# Designing a minibinder against a DUF4375 domain protein, change by change

The target is a DUF4375 domain-containing protein from an unclassified Hymenobacter.

Target sequence: MLDLQSLTDDELLNYVVDYAFQQEERLTELSVPVQTVYFISNFEAEFYNGGIQQFLTNSSGQFAKETAASFASIGASGLAALLQEAAALGPESTDEEALAKLNHELHAIYPTSAEGNVGDQLSSYLRNQPAESLPGISSPAAG

Starting binder, an 86-residue minibinder: MTDRERIKELLRKARDNVADPEGPGLLSLSEEDREFLREEIRTNPSFWRIFINVAREREDMSEEELEEFQRQVSALGDGDLELLER

The two are predicted to dock like this:
């Protein structure tokens, strides 16, 4: 059991990411905060490896709408809107101009803009969640 | 040195070498270091967040330089050495 107050933001986020991917075969059974971390982290891996088309055509694309909702939940509304556009295009889209435009807009946000500091938004989001929703983490405030 | 610290160090070196348009990019890393990064890209679900943090450390990189940095790291993960050439 890890103490929430002893973790840096990076340590907390890395721990939850590792857990989410270790448990991805039962993703829908995980808490909402853990699912949020999974969807966003999986998107980042797919996008950085092969752009928005890779995200859409791989198994991750079946969760495009959930991924958009995850970005909205952490306050990343611009990314949420772009992910909704991606979901509307779908995995079979041949609209190369729309896909290229989405890739450009995503690259304008990731990695350097303030909106692209998703790690800070995610760790802040996690610290605002009930401790019981974070696996193996305790908050011994009454301690 | 932890694996996370090693990833950060190697990515900083790679980032700085990619920013030099006449430089060798990620091919400046030893084969041992490239193999380490390749395995981390394939197995570490936090890898791309570490990449993002390293990319964000340098506010003076252009969008084109950052895209090339990303392209080379992604190509390394695929094991495609031809894609590391400019």

Everything below is computed, not measured: a model predicted each interface and judged from it how binding might change.

## 1. R4 to I, P45 to Y and E67 to K

Applied together to this binder, R4 to I at position 4, P45 to Y at position 45 and E67 to K at position 67 are predicted to be neutral for binding the target. The baseline stayed as it was. In helix 1, the binder's R4 had a hydrogen bond to the target's N14 and a salt bridge with its D18; I4 only grazed D10. In the loop before helix 3, P45 had rested against V17 and F21, and Y45 kept only F21. Position 67, in helix 4, had no steady contact before or after. The binder also shifted in its predicted placement, and R56 lost its hydrogen bonds to the target's backbone. Why these losses cost so little is not clear from the contacts, and the three mutations can't be separated.

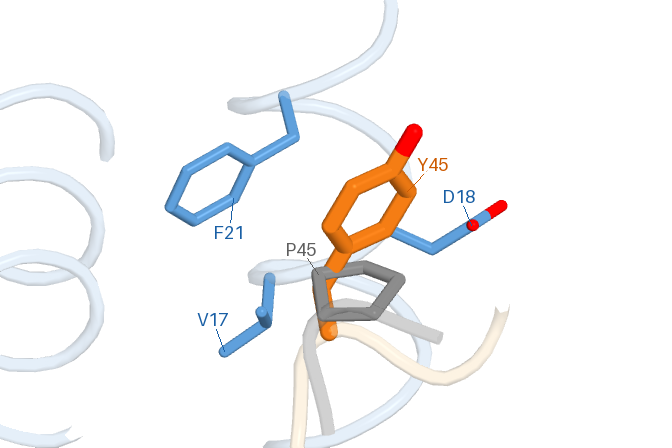
P45 to Y at position 45, near the target's V17, D18 and F21, with the old side chain in gray, the new one in orange and the target's residues in blue. In every panel, a dashed line is a polar contact in that particular model; the description keeps to bonds found in a majority of the models.

## 2. R56 to H

It would seem that R56 to H at position 56 leaves predicted affinity for the target higher. H56 became part of the baseline. R56, in helix 3, had reached a loop of the target, with hydrogen bonds to the backbone of P111, T112 and S113 and contacts with T112 and N117. The smaller H56 touched only P111, and L66 in helix 4 let go of T112. On contacts alone this looks like a loss, so they don't explain the result.

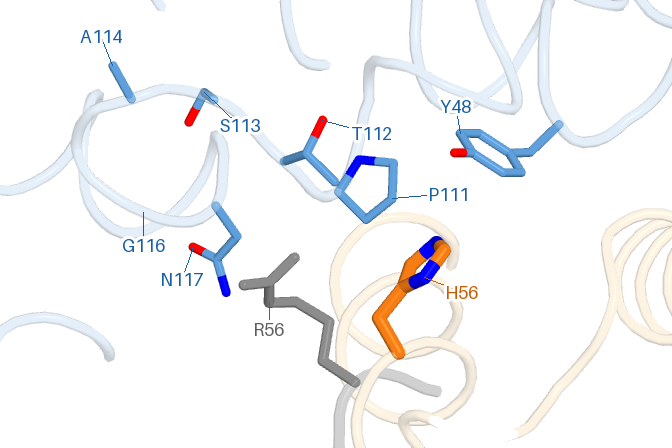
R56 to H at position 56, beside the target's P111, T112, S113 and N117.

## 3. D78 to G

The D78 to G variant's engagement with the target likely fades. The candidate was dropped. Near the end of helix 4, D78 made only slight contact with the target's N49, and G78 made none. Other contacts moved too: the binder's S74 lost its hydrogen bond to the backbone of N49 and I52 lost Y110, while R4 gained a salt bridge with D10 and S46 a hydrogen bond to D18. Glycine tends to loosen a helix, which may have disturbed the neighboring S74.

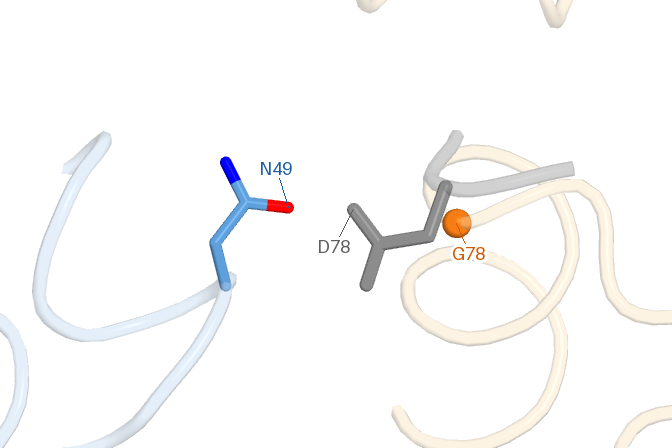
D78 to G at position 78, near the target's N49.

## 4. F51 to V

Applied to this binder, F51 to V at position 51 is predicted to be detrimental to binding the target. The baseline kept F51. This helix 3 residue lay against the target's Y48, one aromatic ring meeting another. V51 is smaller, has no ring and made no steady contact with the target. The simplest inference is that it was too short to fill the space.

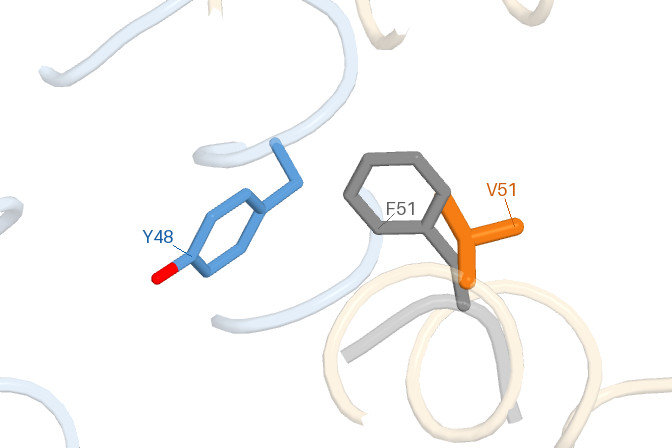
F51 to V at position 51, facing the target's Y48.

## 5. K8 to D, I52 to V and E63 to R

It would seem that combining K8 to D, I52 to V and E63 to R leaves predicted affinity for the target lower. None of the three was carried forward. I52, in helix 3, had touched the target's E44, Y48 and Y110; the shorter V52 kept only Y48. In helix 4, E63 gave up a hydrogen bond to H104, and R63 merely brushed A108. Position 8, in helix 1, touched nothing in either version. Elsewhere, P45 lost V17 and S74 lost the backbone of N49, while S46 gained a hydrogen bond to D18. The lost contacts at position 52 may have contributed, but the trial can't assign the blame.

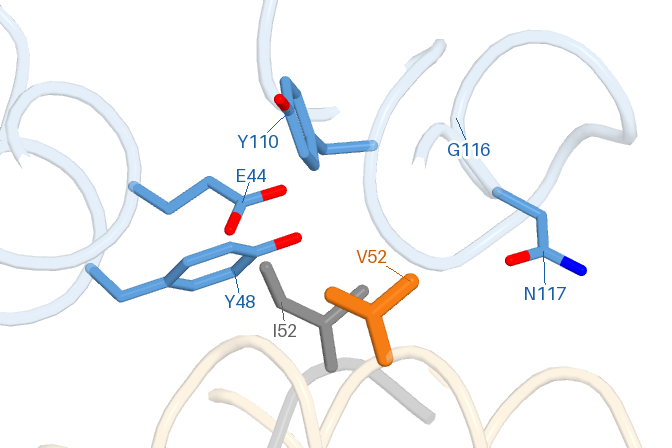
I52 to V at position 52, near the target's E44, Y48 and Y110.

## 6. R49 to E

The R49 to E variant's engagement with the target likely fades, and by a large margin. R49 stayed in the baseline. From helix 3, it had packed against the target's L13 and E44 and formed a hydrogen bond to N14. E49 reversed the charge and sat close to D10, which is also negative. R4 did pick up a salt bridge with D10, but that evidently didn't make up for the change. Repulsion between like charges is a likely reason.

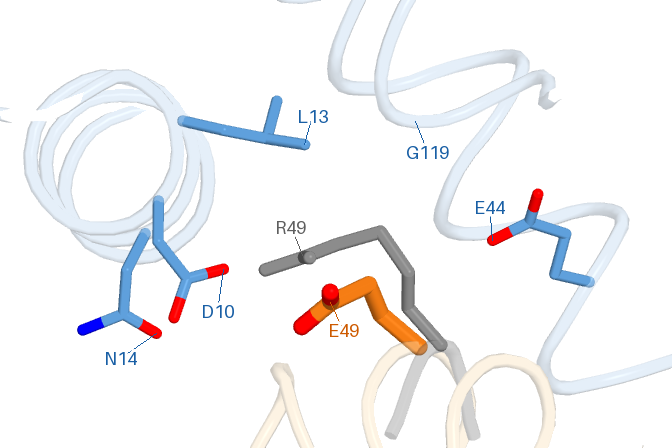
R49 to E at position 49, among the target's D10, L13, N14 and E44.

## 7. E63 to Y

Applied to this binder, E63 to Y at position 63 is predicted to be neutral for binding the target. The baseline didn't change. In helix 4, E63 had a hydrogen bond to the target's H104. Y63 gave that up for packing against H104 and H107. One kind of contact seems to have roughly paid for the other.

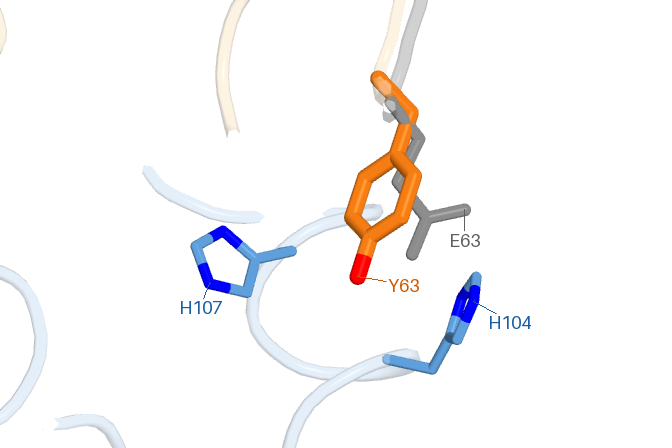
E63 to Y at position 63, beside the target's H104 and H107.

## 8. P45 to F, H56 to D and Q70 to F

It would seem that P45 to F, H56 to D and Q70 to F together leave predicted affinity for the target far lower. All three were discarded. In the baseline, P45 rested on the target's V17 and F21, and H56 on P111. Q70, in helix 4, touched Y48 and had hydrogen bonds to its backbone and to H107. The model couldn't place the altered binder with confidence, so there are no new contacts to read. Phenylalanine's side chain can't form the hydrogen bonds Q70 had, which may be part of the problem, but the mutations weren't tested apart here.

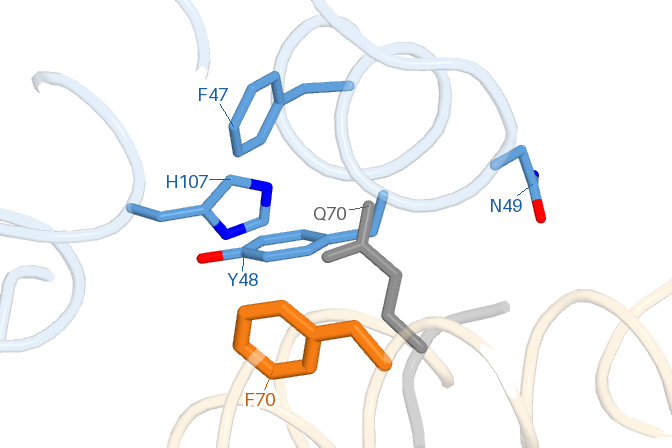
Q70 to F at position 70, near the target's Y48 and H107.

## 9. R49 to E, Q70 to S and Q72 to T

The engagement of the variant combining R49 to E, Q70 to S and Q72 to T with the target likely fades sharply. The baseline stood. R49 had held the target's L13, E44 and N14, and Q70 had held Y48 and H107, while Q72 in helix 4 had no steady contact. Again the model found no placement it trusted. The reversed charge at position 49 had already looked costly alone, so it probably weighed here too; what the other two added is unknown.

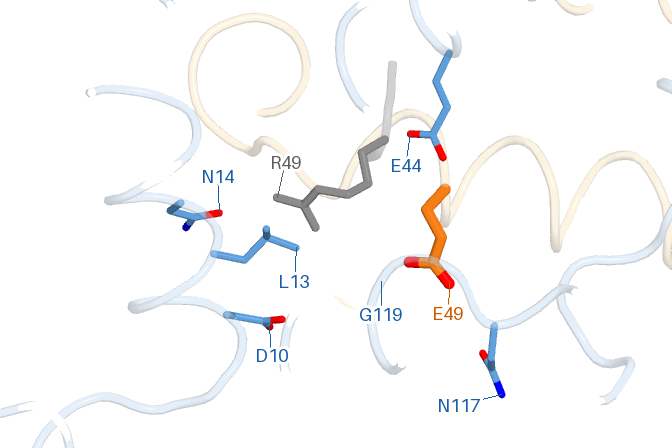
R49 to E at position 49, near the target's D10, L13, N14 and E44.

## 10. Q70 to M

Applied to this binder, Q70 to M at position 70 is predicted to be strongly detrimental to binding the target. Q70 was kept. M70 still packed against the target's Y48 and also against H107, but the hydrogen bonds to the backbone of Y48 and to H107 were gone. Methionine is similar in length but not polar enough to replace them. This single mutation suggests that those hydrogen bonds mattered more than bulk.

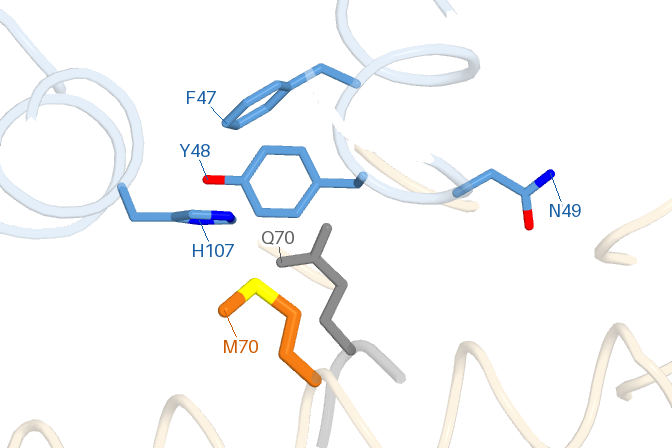
Q70 to M at position 70, against the target's Y48 and H107.

## 11. R4 to Y

It would seem that R4 to Y at position 4 leaves predicted affinity for the target lower. The baseline kept R4. In this version of the binder, R4 had a hydrogen bond to the target's N14, and Y4 only skimmed D10 and N14. Tyrosine also lacks arginine's positive charge, a likely drawback beside the acidic D10.

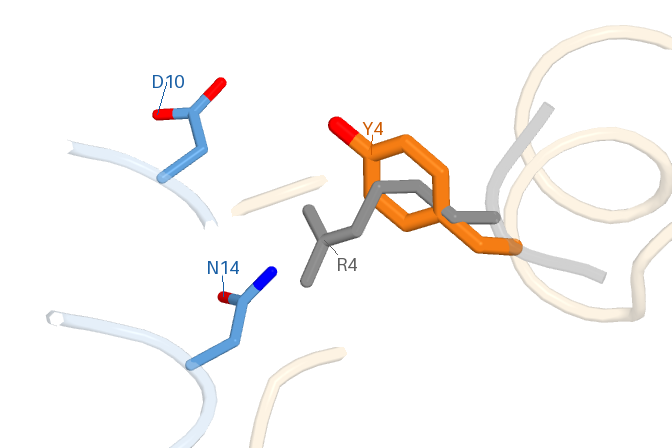
R4 to Y at position 4, near the target's D10 and N14.

## 12. E63 to I

The E63 to I variant's engagement with the target likely remains steady. It did not replace the baseline. E63's hydrogen bond to the target's H104 gave way to greasy contacts with H104 and A108. Nearby, H56 gained a hydrogen bond to the backbone of P111, and E67 came to rest on H107. Even with these additions, the prediction hardly moved, and the contacts don't say why.

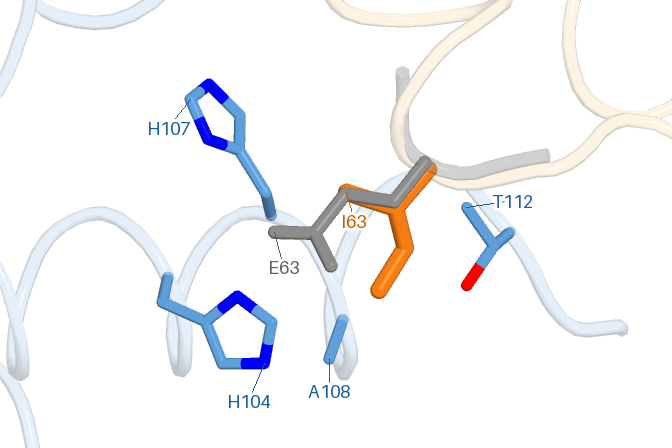
E63 to I at position 63, near the target's H104 and A108.

## 13. E63 to M

Applied to this binder, E63 to M at position 63 is predicted to be neutral for binding the target. The baseline still carried E63. M63 lost the hydrogen bond to the target's H104 but lay across H104, H107 and A108. As with Y and I here, packing seems to have stood in for the polar contact without improving on it.

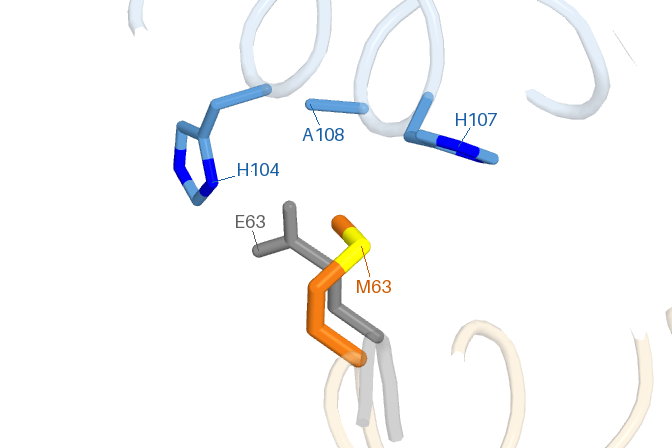
E63 to M at position 63, with the target's H104, H107 and A108.

## 14. F51 to L

It would seem that F51 to L at position 51 leaves predicted affinity for the target lower. F51 remained. Leucine is larger than the valine tried earlier, yet L51 also lost contact with the target's Y48, and I52 next door lost E44. Since both replacements are greasy but lack a ring, the aromatic side chain itself may be what counts here.

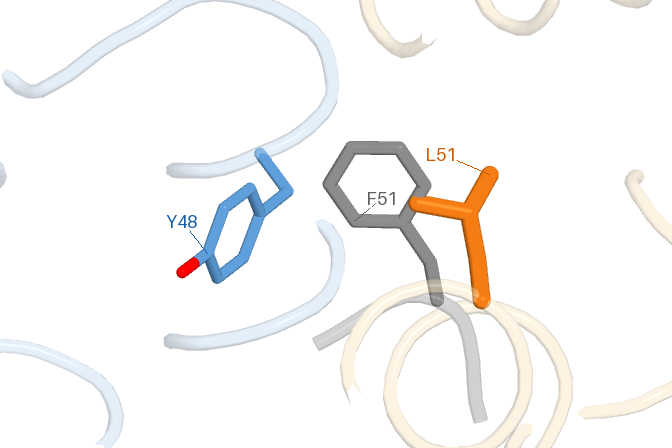
F51 to L at position 51, facing the target's Y48.

## 15. R49 to Q

The R49 to Q variant's engagement with the target likely fades, again by a large margin. The mutation was not kept. Q49 still packed on the target's L13 but lost E44 and the hydrogen bond to N14, even as R4 gained a salt bridge with D10. Glutamine is polar but uncharged, so removing the positive charge, without reversing it, appears to be enough to do harm.

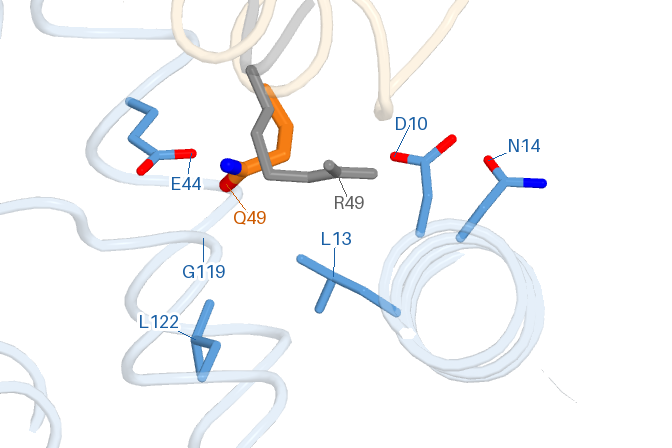
R49 to Q at position 49, among the target's L13, N14 and E44.

## 16. S74 to N

Applied to this binder, S74 to N at position 74 is predicted to be beneficial for binding the target. N74 joined the baseline. S74, in helix 4, had hydrogen bonds to the target's N49, both its side chain and its backbone. N74 kept a hydrogen bond to N49 and formed another to the backbone of Y48, while W48 on the binder lost its contact with N49. Asparagine's longer polar side chain may simply reach further.

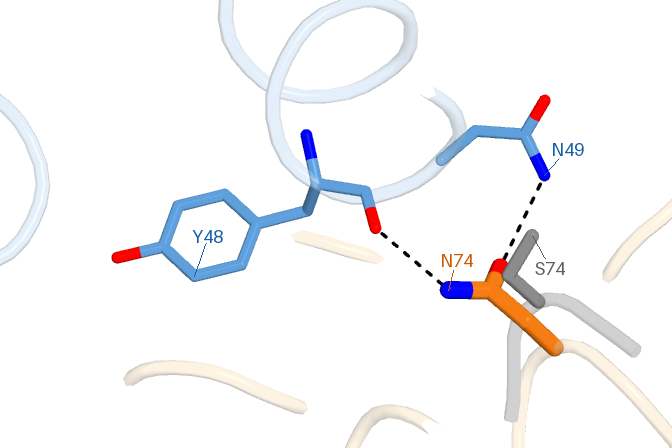
S74 to N at position 74, beside the target's Y48 and N49.

## 17. R4 to K, I52 to R and Q70 to Y

It would seem that R4 to K, I52 to R and Q70 to Y together leave predicted affinity for the target far lower. The baseline was unchanged. R4 had packed on the target's N14, I52 on E44, Y48 and Y110, and Q70 on Y48 with a hydrogen bond to its backbone. The model had no confidence in where the new binder sat. Putting a charge in place of greasy I52 is a plausible cause, though changing Q70 is another.

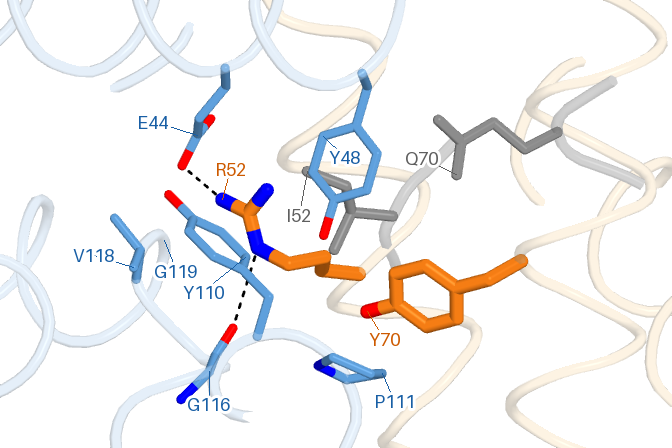
I52 to R and Q70 to Y at positions 52 and 70, near the target's E44, Y48 and Y110.

## 18. H56 to R

The H56 to R variant's engagement with the target likely fades. H56 stayed for now. R56 regained its hydrogen bonds to the backbone of the target's P111, T112 and S113, along with contacts to T112 and N117, and W48 recovered N49. More contacts came with a poorer prediction, just as fewer had come with a better one in the second trial. The contacts don't explain either.

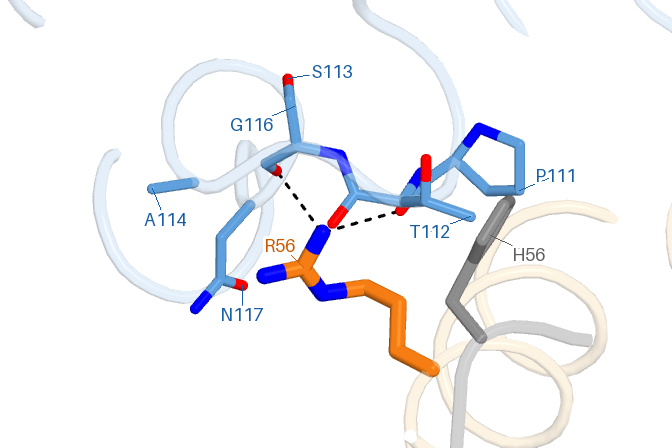
H56 to R at position 56, beside the target's P111, T112, S113 and N117.

## 19. N44 to D, H56 to R and E59 to P

Applied together to this binder, N44 to D, H56 to R and E59 to P are predicted to be beneficial for binding the target. All three entered the baseline. R56 again formed its hydrogen bonds to the backbone of P111, T112 and S113. D44, in the loop before helix 3, sat near the target's D18, a like charge that should not help by itself. P59, in the loop after helix 3, touched nothing. R4 regained its salt bridge with D18, and A55 and L66 settled on P111, though N74 lost its hydrogen bond to N49. R56 alone had fared worse, so the gain depends on at least one of its partners; which one is unresolved.

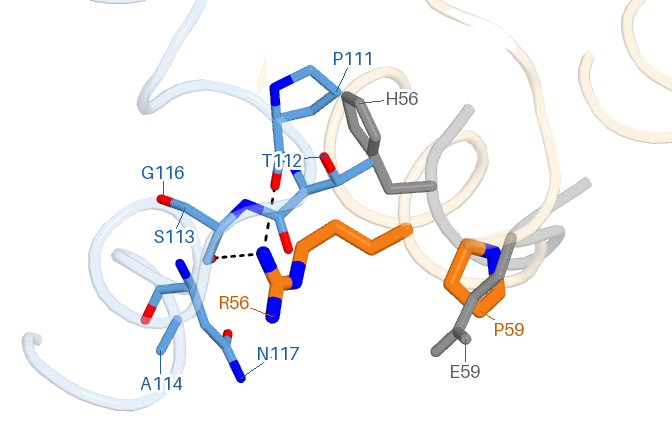
H56 to R and E59 to P at positions 56 and 59, near the target's P111, T112, S113 and N117.

## The final design

This last candidate is the overall best, and is predicted to bind far better than the starting design. It differs from the start by N44 to D, E59 to P and S74 to N; position 56 is back to R.

Final binder: MTDRERIKELLRKARDNVADPEGPGLLSLSEEDREFLREEIRTDPSFWRIFINVARERPDMSEEELEEFQRQVNALGDGDLELLER

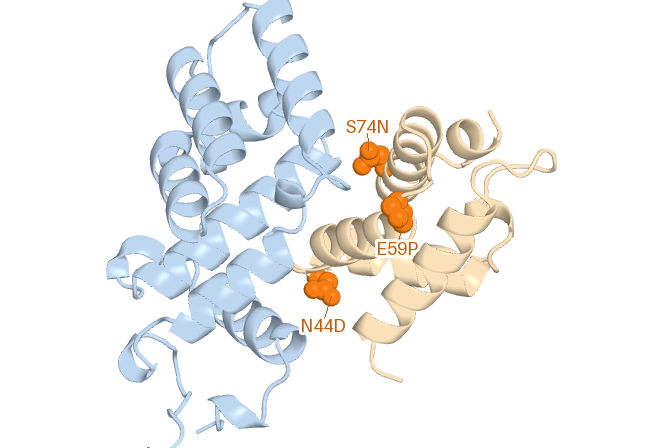
The whole final complex, with the target in pale blue, the binder in pale orange and the side chains that differ from the start as orange spheres.

## What this target wants from a binder

The predictions favor a binder whose helix 3 presents a positive charge and an aromatic ring. Position 49 needs arginine, near the target's E44 and L13: both the neutral and the negative replacement looked far worse alone. Position 51 favors phenylalanine against Y48, as smaller side chains without a ring lost that contact. Position 52 probably wants a greasy side chain of isoleucine's size, but its variants were only tried in combinations.

In helix 4, position 70 favors glutamine, which can hydrogen-bond to the backbone of Y48. Methionine alone looked far worse, and F, S and Y all appeared in failed combinations. Position 74 favors asparagine over serine. Position 63 is forgiving: Y, I and M all came out level with E. D78 is better not replaced by glycine.

Arginine seems the safer choice at position 4, near D10 and D18, since Y was worse alone, although I was tolerated in one combination. Position 56 depends on its surroundings: H was favored early, R only alongside D44 and P59. Position 45 remains open.

Above all, the predictions advise against negative charge at position 49 and against giving up the hydrogen bonds of Q70 for greasy packing. They also warn against counting contacts as a stand-in for binding, as position 56 shows.